# An antibody Fv against a Xanthomonas Imm1 family immunity protein

The surface covered on this Xanthomonas Imm1 family immunity protein took in hydrophobic strand residues, a neighbouring helix, an acidic loop and a loop rich in serine. All structures and effects on binding described here were computed, and none was measured.

Target sequence: MQGNMIKAIEEVRQGAFAKSFDFDVESLDQCLDAVRRMNGGDRTLISFSVDGLSIMVGGGDGQYVVTMESDELIVNVVNSSASGDEFVEITVGGQACEYPDIYVVGLDQVEAALRHRIFNEEGQDVEYEVIPK

Starting Fv: VH: DVQLQESGPSLVKPSQTLSLTCSVTGDSKSRVFQSWIRKFPGNRLEYMGYVRGSRRPYYNPSLKSRISITRDTSKNQYYLDLNSVTTEDTATYYCANINSGYWGQGTLVTVSA VL: DIVLTQSPATLSVTPGNSVSLSCRASQSVADFLHWYQQKSHESPRLLIKYGFLLASGIPSRFSGSGSGTDFTLSINSVETEDFGMYFCQQSYYELYTFGGGTKLEIK

Backbone model:
């Protein structure tokens, strides 16, 4: 039951200024609706929080970086289809950075990660890398 | 759809370097988290390490001074070098993408005088 | 190092019956615990990921449960093709480790 109390924070930017919108979500569809608003431009960061787990989705428009954090762990979603040799420019929170291609995923992988980690459900295949704190 | 195959010598003398190649065929999914695992007599499995992307290999601390894992993406291959082997390094060696669950067939390497 | 202890070491079963295999971690590995099957002369085959997620192509008679330190692999109605070795593996800590295995054999 506690896993149903999910807080979302969506960022919308105007130049150097950012405004955050806090709201509750109760379903995977609501999470995905928020992710679908991300456009790689002025909407490039959303986070979901539930009981000490924080999931941050960066980017938009089909290219995302997903990082999960708790008190004990940092976890990245991994793109197993990537070559491992490239970098991809992704804007997150208004900052364009180069990310290793192994961390750049599509919407299907974002959905799979949210389904697994927040809703504890089976779905499409998902891979993670745990980063020690 | 992804296939991995180990190749290299089946017999290595003590103090020499064990060198193995993993050849990967199929889609690009096999190129990430390229790992080596070995299985000792008696069924004990040991994770040796991995390489991912162009940098930052991870090595099992017990092997750190002796192991090197490298890759050649143009050949779709990655490699294990284990220096200064002893008879205790006799094992079946597997290459794997452990996160995706794809493993090679394994190759037995015997270290003997 | 995280020690994964599997029990029993050997499990004899008549085909058609159900079994459960245990894996216990020396420290919590959260749900970063995976199960493999290895038959004679074959490579390991991934069965279960992250405690409960069925790997692609694996029959639904296999299931996983548990979190933290105690994990179970269950096989409902064992078939003759299921005999072999079963290993658990953790990916919570940077040094991945495997359990010692459980041999599932015909009774």
């Amino acid at each position: 039951m506690q896993g149903n109390m999910i807080k979302a924070i969506e960022e919308v930017r105007q130049g150097a200024f950012a405004k955050s919108f806090d709201f509750d979500v109760e379903s995977l569809d609501q999470c995905l609706d928020a992710v679908r608003r991300m456009n790689g431009g002025d909407r490039t960061l959303i986070s979901f929080s539930v009981d000490g787990l924080s999931i941050m989705v960066g980017g938009g428009d089909g290219q995302y970086v997903v990082t999960m954090e708790s008190d004990e762990l940092i976890v990245n979603v991994v793109n197993s289809s990537a070559s491992g040799d490239e970098f991809v420019e992704i804007t997150v929170g208004g900052q364009a950075c180069e990310y290793p291609d192994i961390y750049v995923v599509g919407l299907d992988q974002v959905e799979a990660a949210l389904r697994h980690r927040i809703f504890n459900e089976e779905g499409q295949d998902v891979e993670y890398e745990v980063i020690p704190k | 759809d992804v296939q991995l195959q180990e190749s290299g010598p089946s017999l290595v003398k003590p103090s020499q370097t064990l060198s193995l190649t993993c050849s990967v065929t199929g889609d690009s999914k096999s190129r990430v988290f390229q790992s080596w695992i070995r299985k000792f007599p008696g069924n004990r499995l040991e994770y040796m390490g991995y390489v991912r992307g162009s940098r930052r290999p991870y090595y099992n601390p017990s092997l750190k001074s002796r192991i090197s894992i490298t890759r050649d993406t143009s050949k779709n291959q990655y490699y294990l070098d284990l220096n200064s082997v002893t008879t205790e390094d006799t094992a079946t060696y597997y290459c794997a993408n452990i996160n995706s669950g794809y493993w090679g067939q394994g190759t037995l390497v015997t270290v003997s005088a | 190092d995280i020690v994964l202890t599997q029990s029993p070491a050997t499990l004899s079963v008549t085909p058609g019956n159900s079994v459960s295999l245990s894996c216990r971690a020396s420290q919590s590995v959260a749900d970063f615990l995976h199960w493999y099957q290895q038959k004679s002369h074959e490579s390991p085959r991934l069965l279960i990921k992250y405690g409960f997620l069925l790997a692609s192509g694996i029959p639904s008679r296999f299931s996983g449960s548990g979190s933290g330190t105690d994990f179970t692999l269950s096989i409902n109605s064992v078939e003759t093709e299921d005999f072999g070795m079963y290993f658990c593996q953790q990916s919570y800590y940077e040094l991945y480790t495997f359990g010692g295995g459980t041999k599932l054999e015909i009774k």

Numbering is sequential along each chain. Binder residues are marked VH or VL, and unmarked residues belong to the target. Each step tested a mutation against the parent sequence, the best design up to that point.

## Step 1. VL Tyr50Met

The prediction for VL Tyr50Met was that binding fell sharply. In CDR-L2, the tyrosine had packed against His116 and Tyr128 and hydrogen bonded to the Tyr128 backbone. With methionine, the complex could not be modelled reliably, so no new contacts could be read. A flexible thioether probably could not replace the rigid ring and its hydroxyl. Tyrosine stayed.

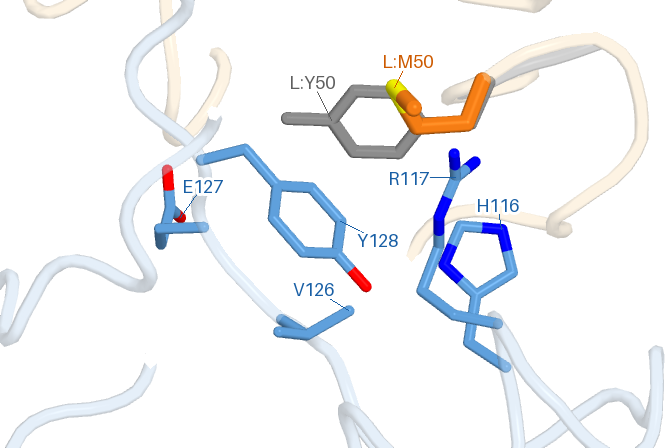
VL Tyr50Met near His116, Val126 and Tyr128, with the old side chain in gray, the new in orange and target residues in blue. The close-ups each come from a single predicted structure, whose polar contacts are dashed; the discussion ignores those that don't recur across predictions.

## Step 2. VL Tyr92Val

According to the prediction, VL Tyr92Val made the Fv better at holding the target. The CDR-L3 tyrosine had rested on Leu73, whereas valine lay against Val130 and Pro132. Packing also appeared between VL Tyr93 and Pro132, VL Phe32 and Arg117, and VL Tyr50 and Val126. The compact side chain may have let VL settle closer to the C-terminal strand. This became the parent sequence.

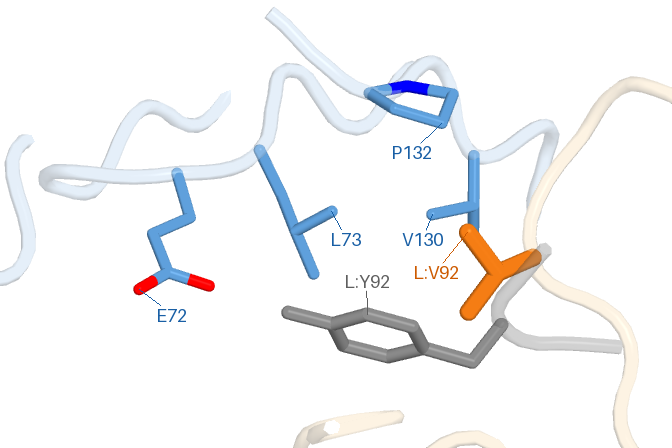
VL Tyr92Val with Leu73, Val130 and Pro132.

## Step 3. VL Tyr93Val

With VL Tyr93Val, computed binding was essentially unaffected. This CDR-L3 tyrosine had packed on Pro132 and made a main-chain hydrogen bond with Val130. Valine lacked that bond and only grazed Pro132, but VL Val92 picked up Leu73, perhaps compensating. The mutation was not kept.

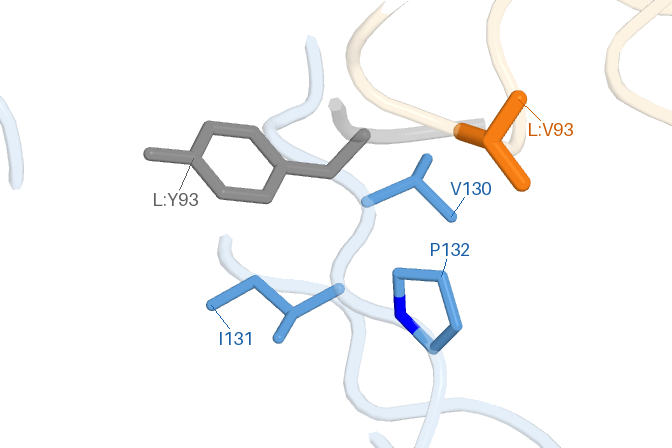
VL Tyr93Val beside Val130, Ile131 and Pro132.

## Step 4. VL Ala30Glu

As a result of VL Ala30Glu, predicted affinity rose. Alanine in CDR-L1 had hardly reached Leu73. Glutamate packed against it, hydrogen bonded to Ser70 and formed a salt bridge with Arg117. The longer side chain seemed well suited to this spot, offering methylenes to the leucine and a carboxylate to the polar groups nearby. It was carried forward.

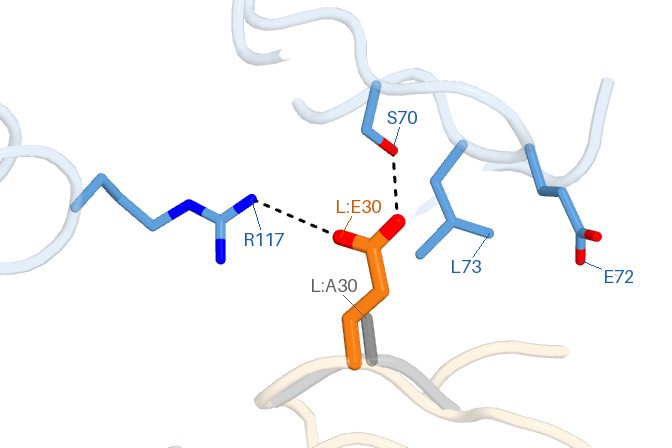
VL Ala30Glu among Ser70, Leu73 and Arg117.

## Step 5. VH Ser30Thr

The VH Ser30Thr variant was predicted to bind much like the parent sequence. Serine in CDR-H1 had shared a main-chain hydrogen bond with Ser80, which threonine merely brushed. Meanwhile VH Ser54 gained a hydrogen bond to Asp85, possibly balancing the loss. Serine was retained.

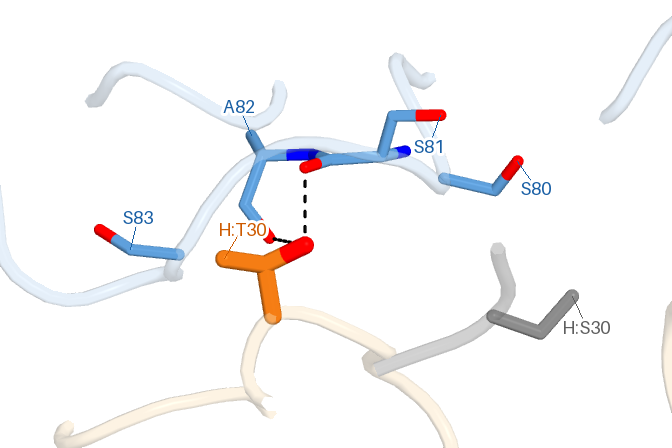
VH Ser30Thr near Ser80 through Ser83, with the old binder superposed on the new pose.

## Step 6. VH Arg31Tyr

For VH Arg31Tyr, the call was that modelled binding stayed level. The CDR-H1 arginine had skimmed Ser80, Ala82 and Ser83, and tyrosine skimmed Ser80 and Ala82. Neither charge nor ring appeared to find a real partner on this loop, and the parent sequence stood.

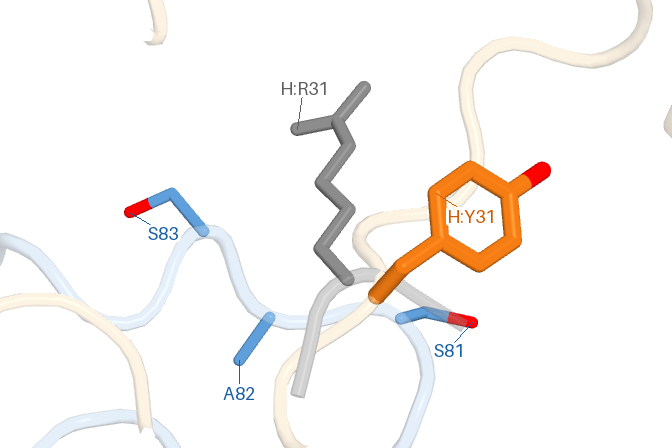
VH Arg31Tyr beside Ser81, Ala82 and Ser83.

## Step 7. VL Gly51Ala

By the prediction, VL Gly51Ala left the Fv no better or worse at holding the target. Neither residue made a lasting contact from this CDR-L2 position, so the added methyl presumably had nothing to engage. Glycine remained.

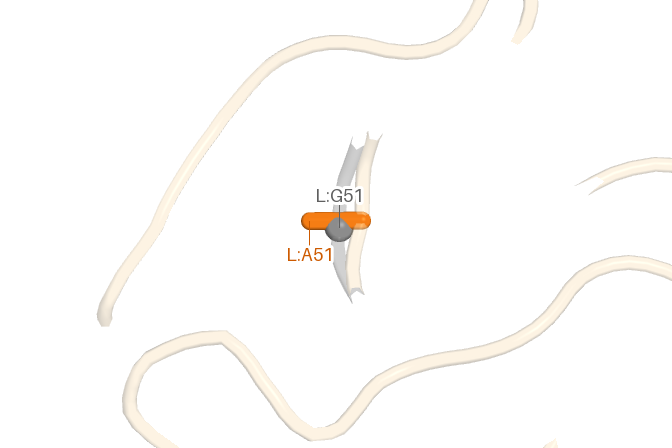
VL Gly51Ala, with no target residue near enough to be drawn.

## Step 8. VL Leu53Met

With VL Leu53Met, predicted binding improved. Both side chains packed against His116 and Glu122 from CDR-L2. Nearby, VL Tyr50 gained a hydrogen bond to the Val126 backbone as VL Lys49 lost its own. Packing of VL Tyr50 on Glu127 and VH Phe33 on Glu129 also disappeared. The unbranched methionine may have fitted more comfortably, but these contacts did not clearly explain the gain. It joined the parent sequence.

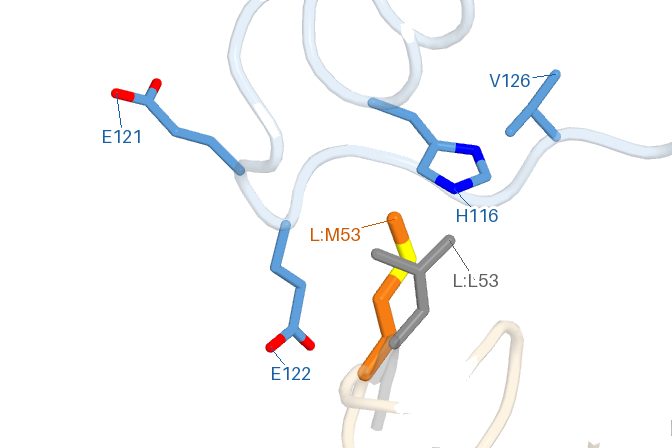
VL Leu53Met with His116, Glu121, Glu122 and Val126.

## Step 9. VL Tyr93His

VL Tyr93His brought neither gain nor loss in predicted affinity. In the current parent sequence, tyrosine lay on Val130 and Ile131 and kept its main-chain bond with Val130. Histidine packed on Pro132 instead, and VH Phe33 recovered Glu129. As with valine, the result suggested that the tyrosine's contacts were replaceable. Histidine was not adopted.

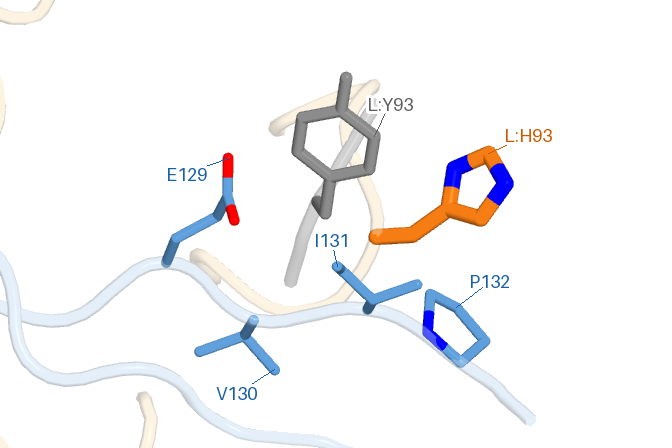
VL Tyr93His along Glu129, Val130, Ile131 and Pro132.

## Step 10. VH Ser30Gly

The VH Ser30Gly variant was about equal to the parent sequence in computed binding. Serine by then made only glancing contact with Ser80. Glycine restored the main-chain hydrogen bond, and VH Arg55 gained a bond to Tyr103. Since threonine had lost the Ser80 bond without penalty, that bond probably mattered little. Serine again stayed.

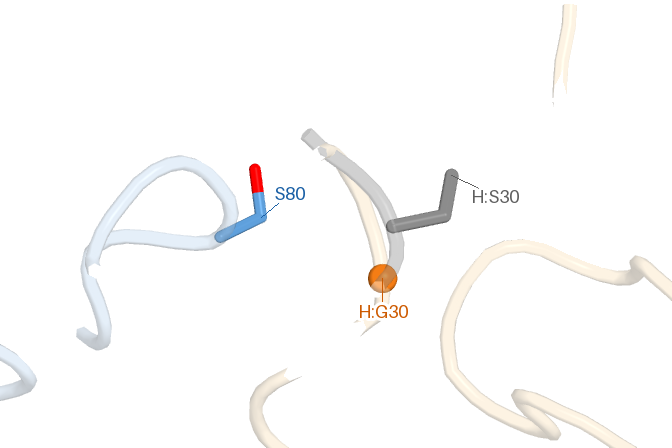
VH Ser30Gly next to Ser80.

## Step 11. VL Phe32Val

The prediction for VL Phe32Val was that binding went down. From CDR-L1, the phenyl ring had packed against Leu73, Val75, Arg117, Tyr128 and Val130, while valine reached only Val130. VL Met53 also lost Glu122, and hydrogen bonds were reshuffled in both chains, with gains such as VL Glu30 to the Glu72 backbone and losses such as VL Tyr50 to the Val126 backbone. Valine was most likely too small to cover this largely hydrophobic patch. Phenylalanine was kept.

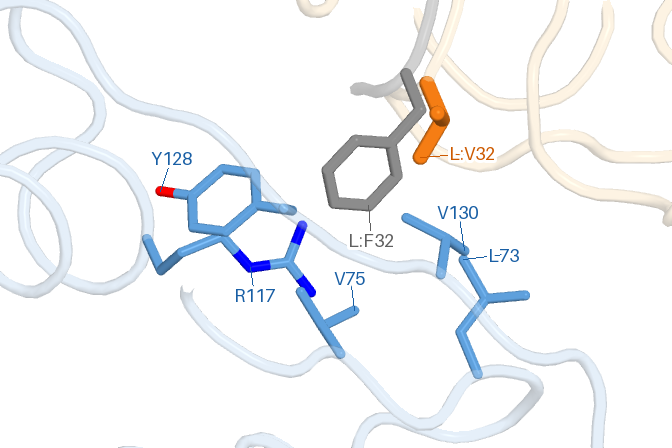
VL Phe32Val amid Leu73, Val75, Arg117, Tyr128 and Val130.

## Step 12. VH Gly53Pro

According to the model, VH Gly53Pro made no real difference to the hold on the target. Glycine in CDR-H2 had lightly touched Ser83, Gly84 and Asp85. Proline packed on Gly84 and Ile102, but the adjacent VH Ser54 lost backbone hydrogen bonds with Gly84 and Asp85. The rigid ring seemed to trade polar contacts for packing, and it was not taken forward.

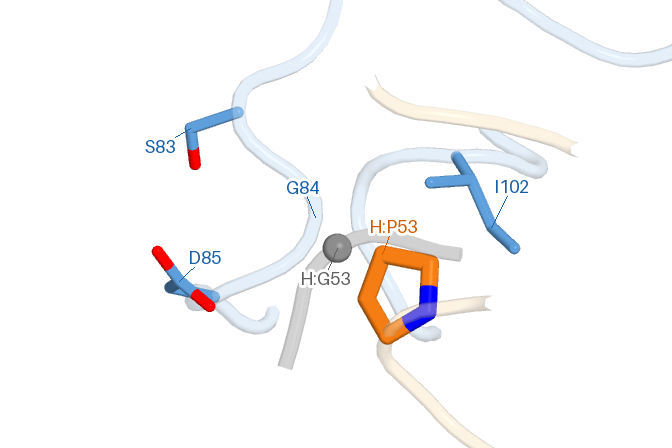
VH Gly53Pro near Ser83, Gly84, Asp85 and Ile102.

## Step 13. VH Arg31Ser

With VH Arg31Ser, modelled binding was about the same. Arginine had just reached Ser83, and serine just reached Ser80. Together with the tyrosine variant, this suggested a peripheral position, indifferent to size and charge. The parent sequence was unchanged.

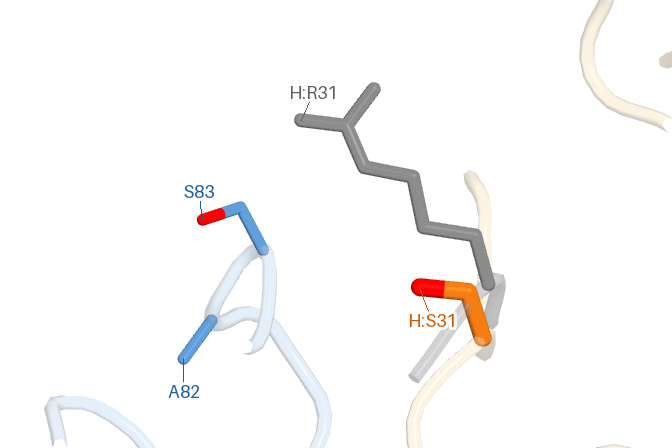
VH Arg31Ser beside Ala82 and Ser83.

## Step 14. VL Leu54Pro

After VL Leu54Pro, expected affinity was neither gained nor lost. Leucine and proline each only grazed Glu122 from CDR-L2, so the backbone constraint was apparently tolerated without adding anything. Leucine was retained.

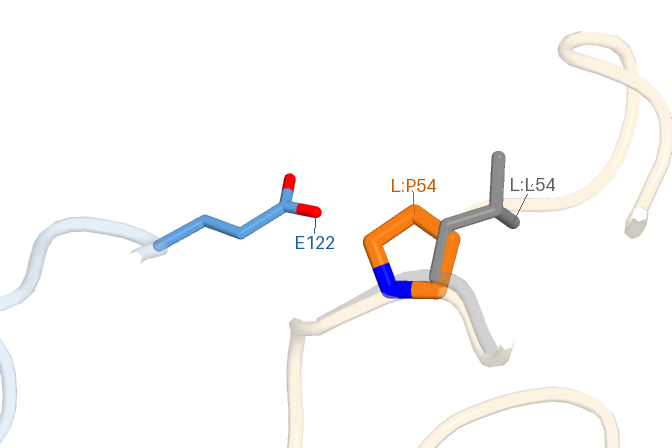
VL Leu54Pro next to Glu122.

## The resulting design

The best design carried VL Ala30Glu/Leu53Met/Tyr92Val, with VH unchanged. It was predicted to bind far better than the starting Fv, and its interface was modelled with confidence.

Final Fv: VH: DVQLQESGPSLVKPSQTLSLTCSVTGDSKSRVFQSWIRKFPGNRLEYMGYVRGSRRPYYNPSLKSRISITRDTSKNQYYLDLNSVTTEDTATYYCANINSGYWGQGTLVTVSA VL: DIVLTQSPATLSVTPGNSVSLSCRASQSVEDFLHWYQQKSHESPRLLIKYGFMLASGIPSRFSGSGSGTDFTLSINSVETEDFGMYFCQQSVYELYTFGGGTKLEIK

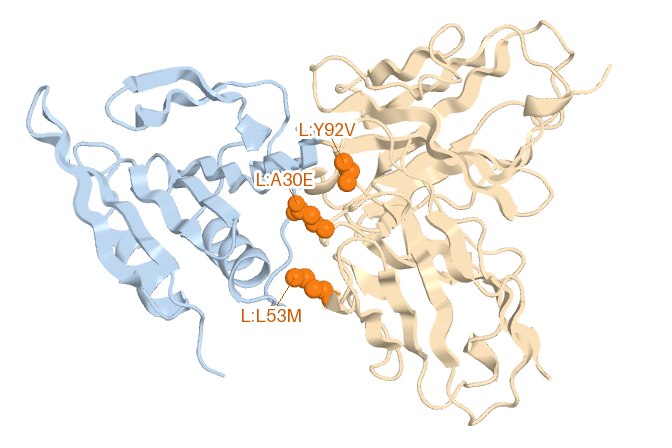
The whole final complex, with the target in pale blue, the binder in pale orange and side chains that differ from the start as orange spheres.

## What this target wants from a binder

The predictions favored an aromatic core, with VL Tyr50 against His116 and Tyr128, and VL Phe32 across Leu73, Val75, Tyr128 and Val130. Around it, they favored a small hydrophobic residue at VL 92 for Val130 and Pro132, and methionine over leucine at VL 53 for His116 and Glu122. At VL 30 they preferred glutamate, which joined VL Asp31 in pairing with Arg117.

The final model also paired basic residues with target acids: VL Lys49 with Asp125, VH Arg52 with Glu129 and VH Arg71 with Asp85. These positions were never mutated, so their importance remained untested.

The substitutions tried at VH 30, 31 and 53 and VL 51, 54 and 93 offered no predicted benefit. The changes to avoid, on these predictions, were a bulky tyrosine at VL 92 and the loss of the aromatic ring at VL 32 or, above all, VL 50.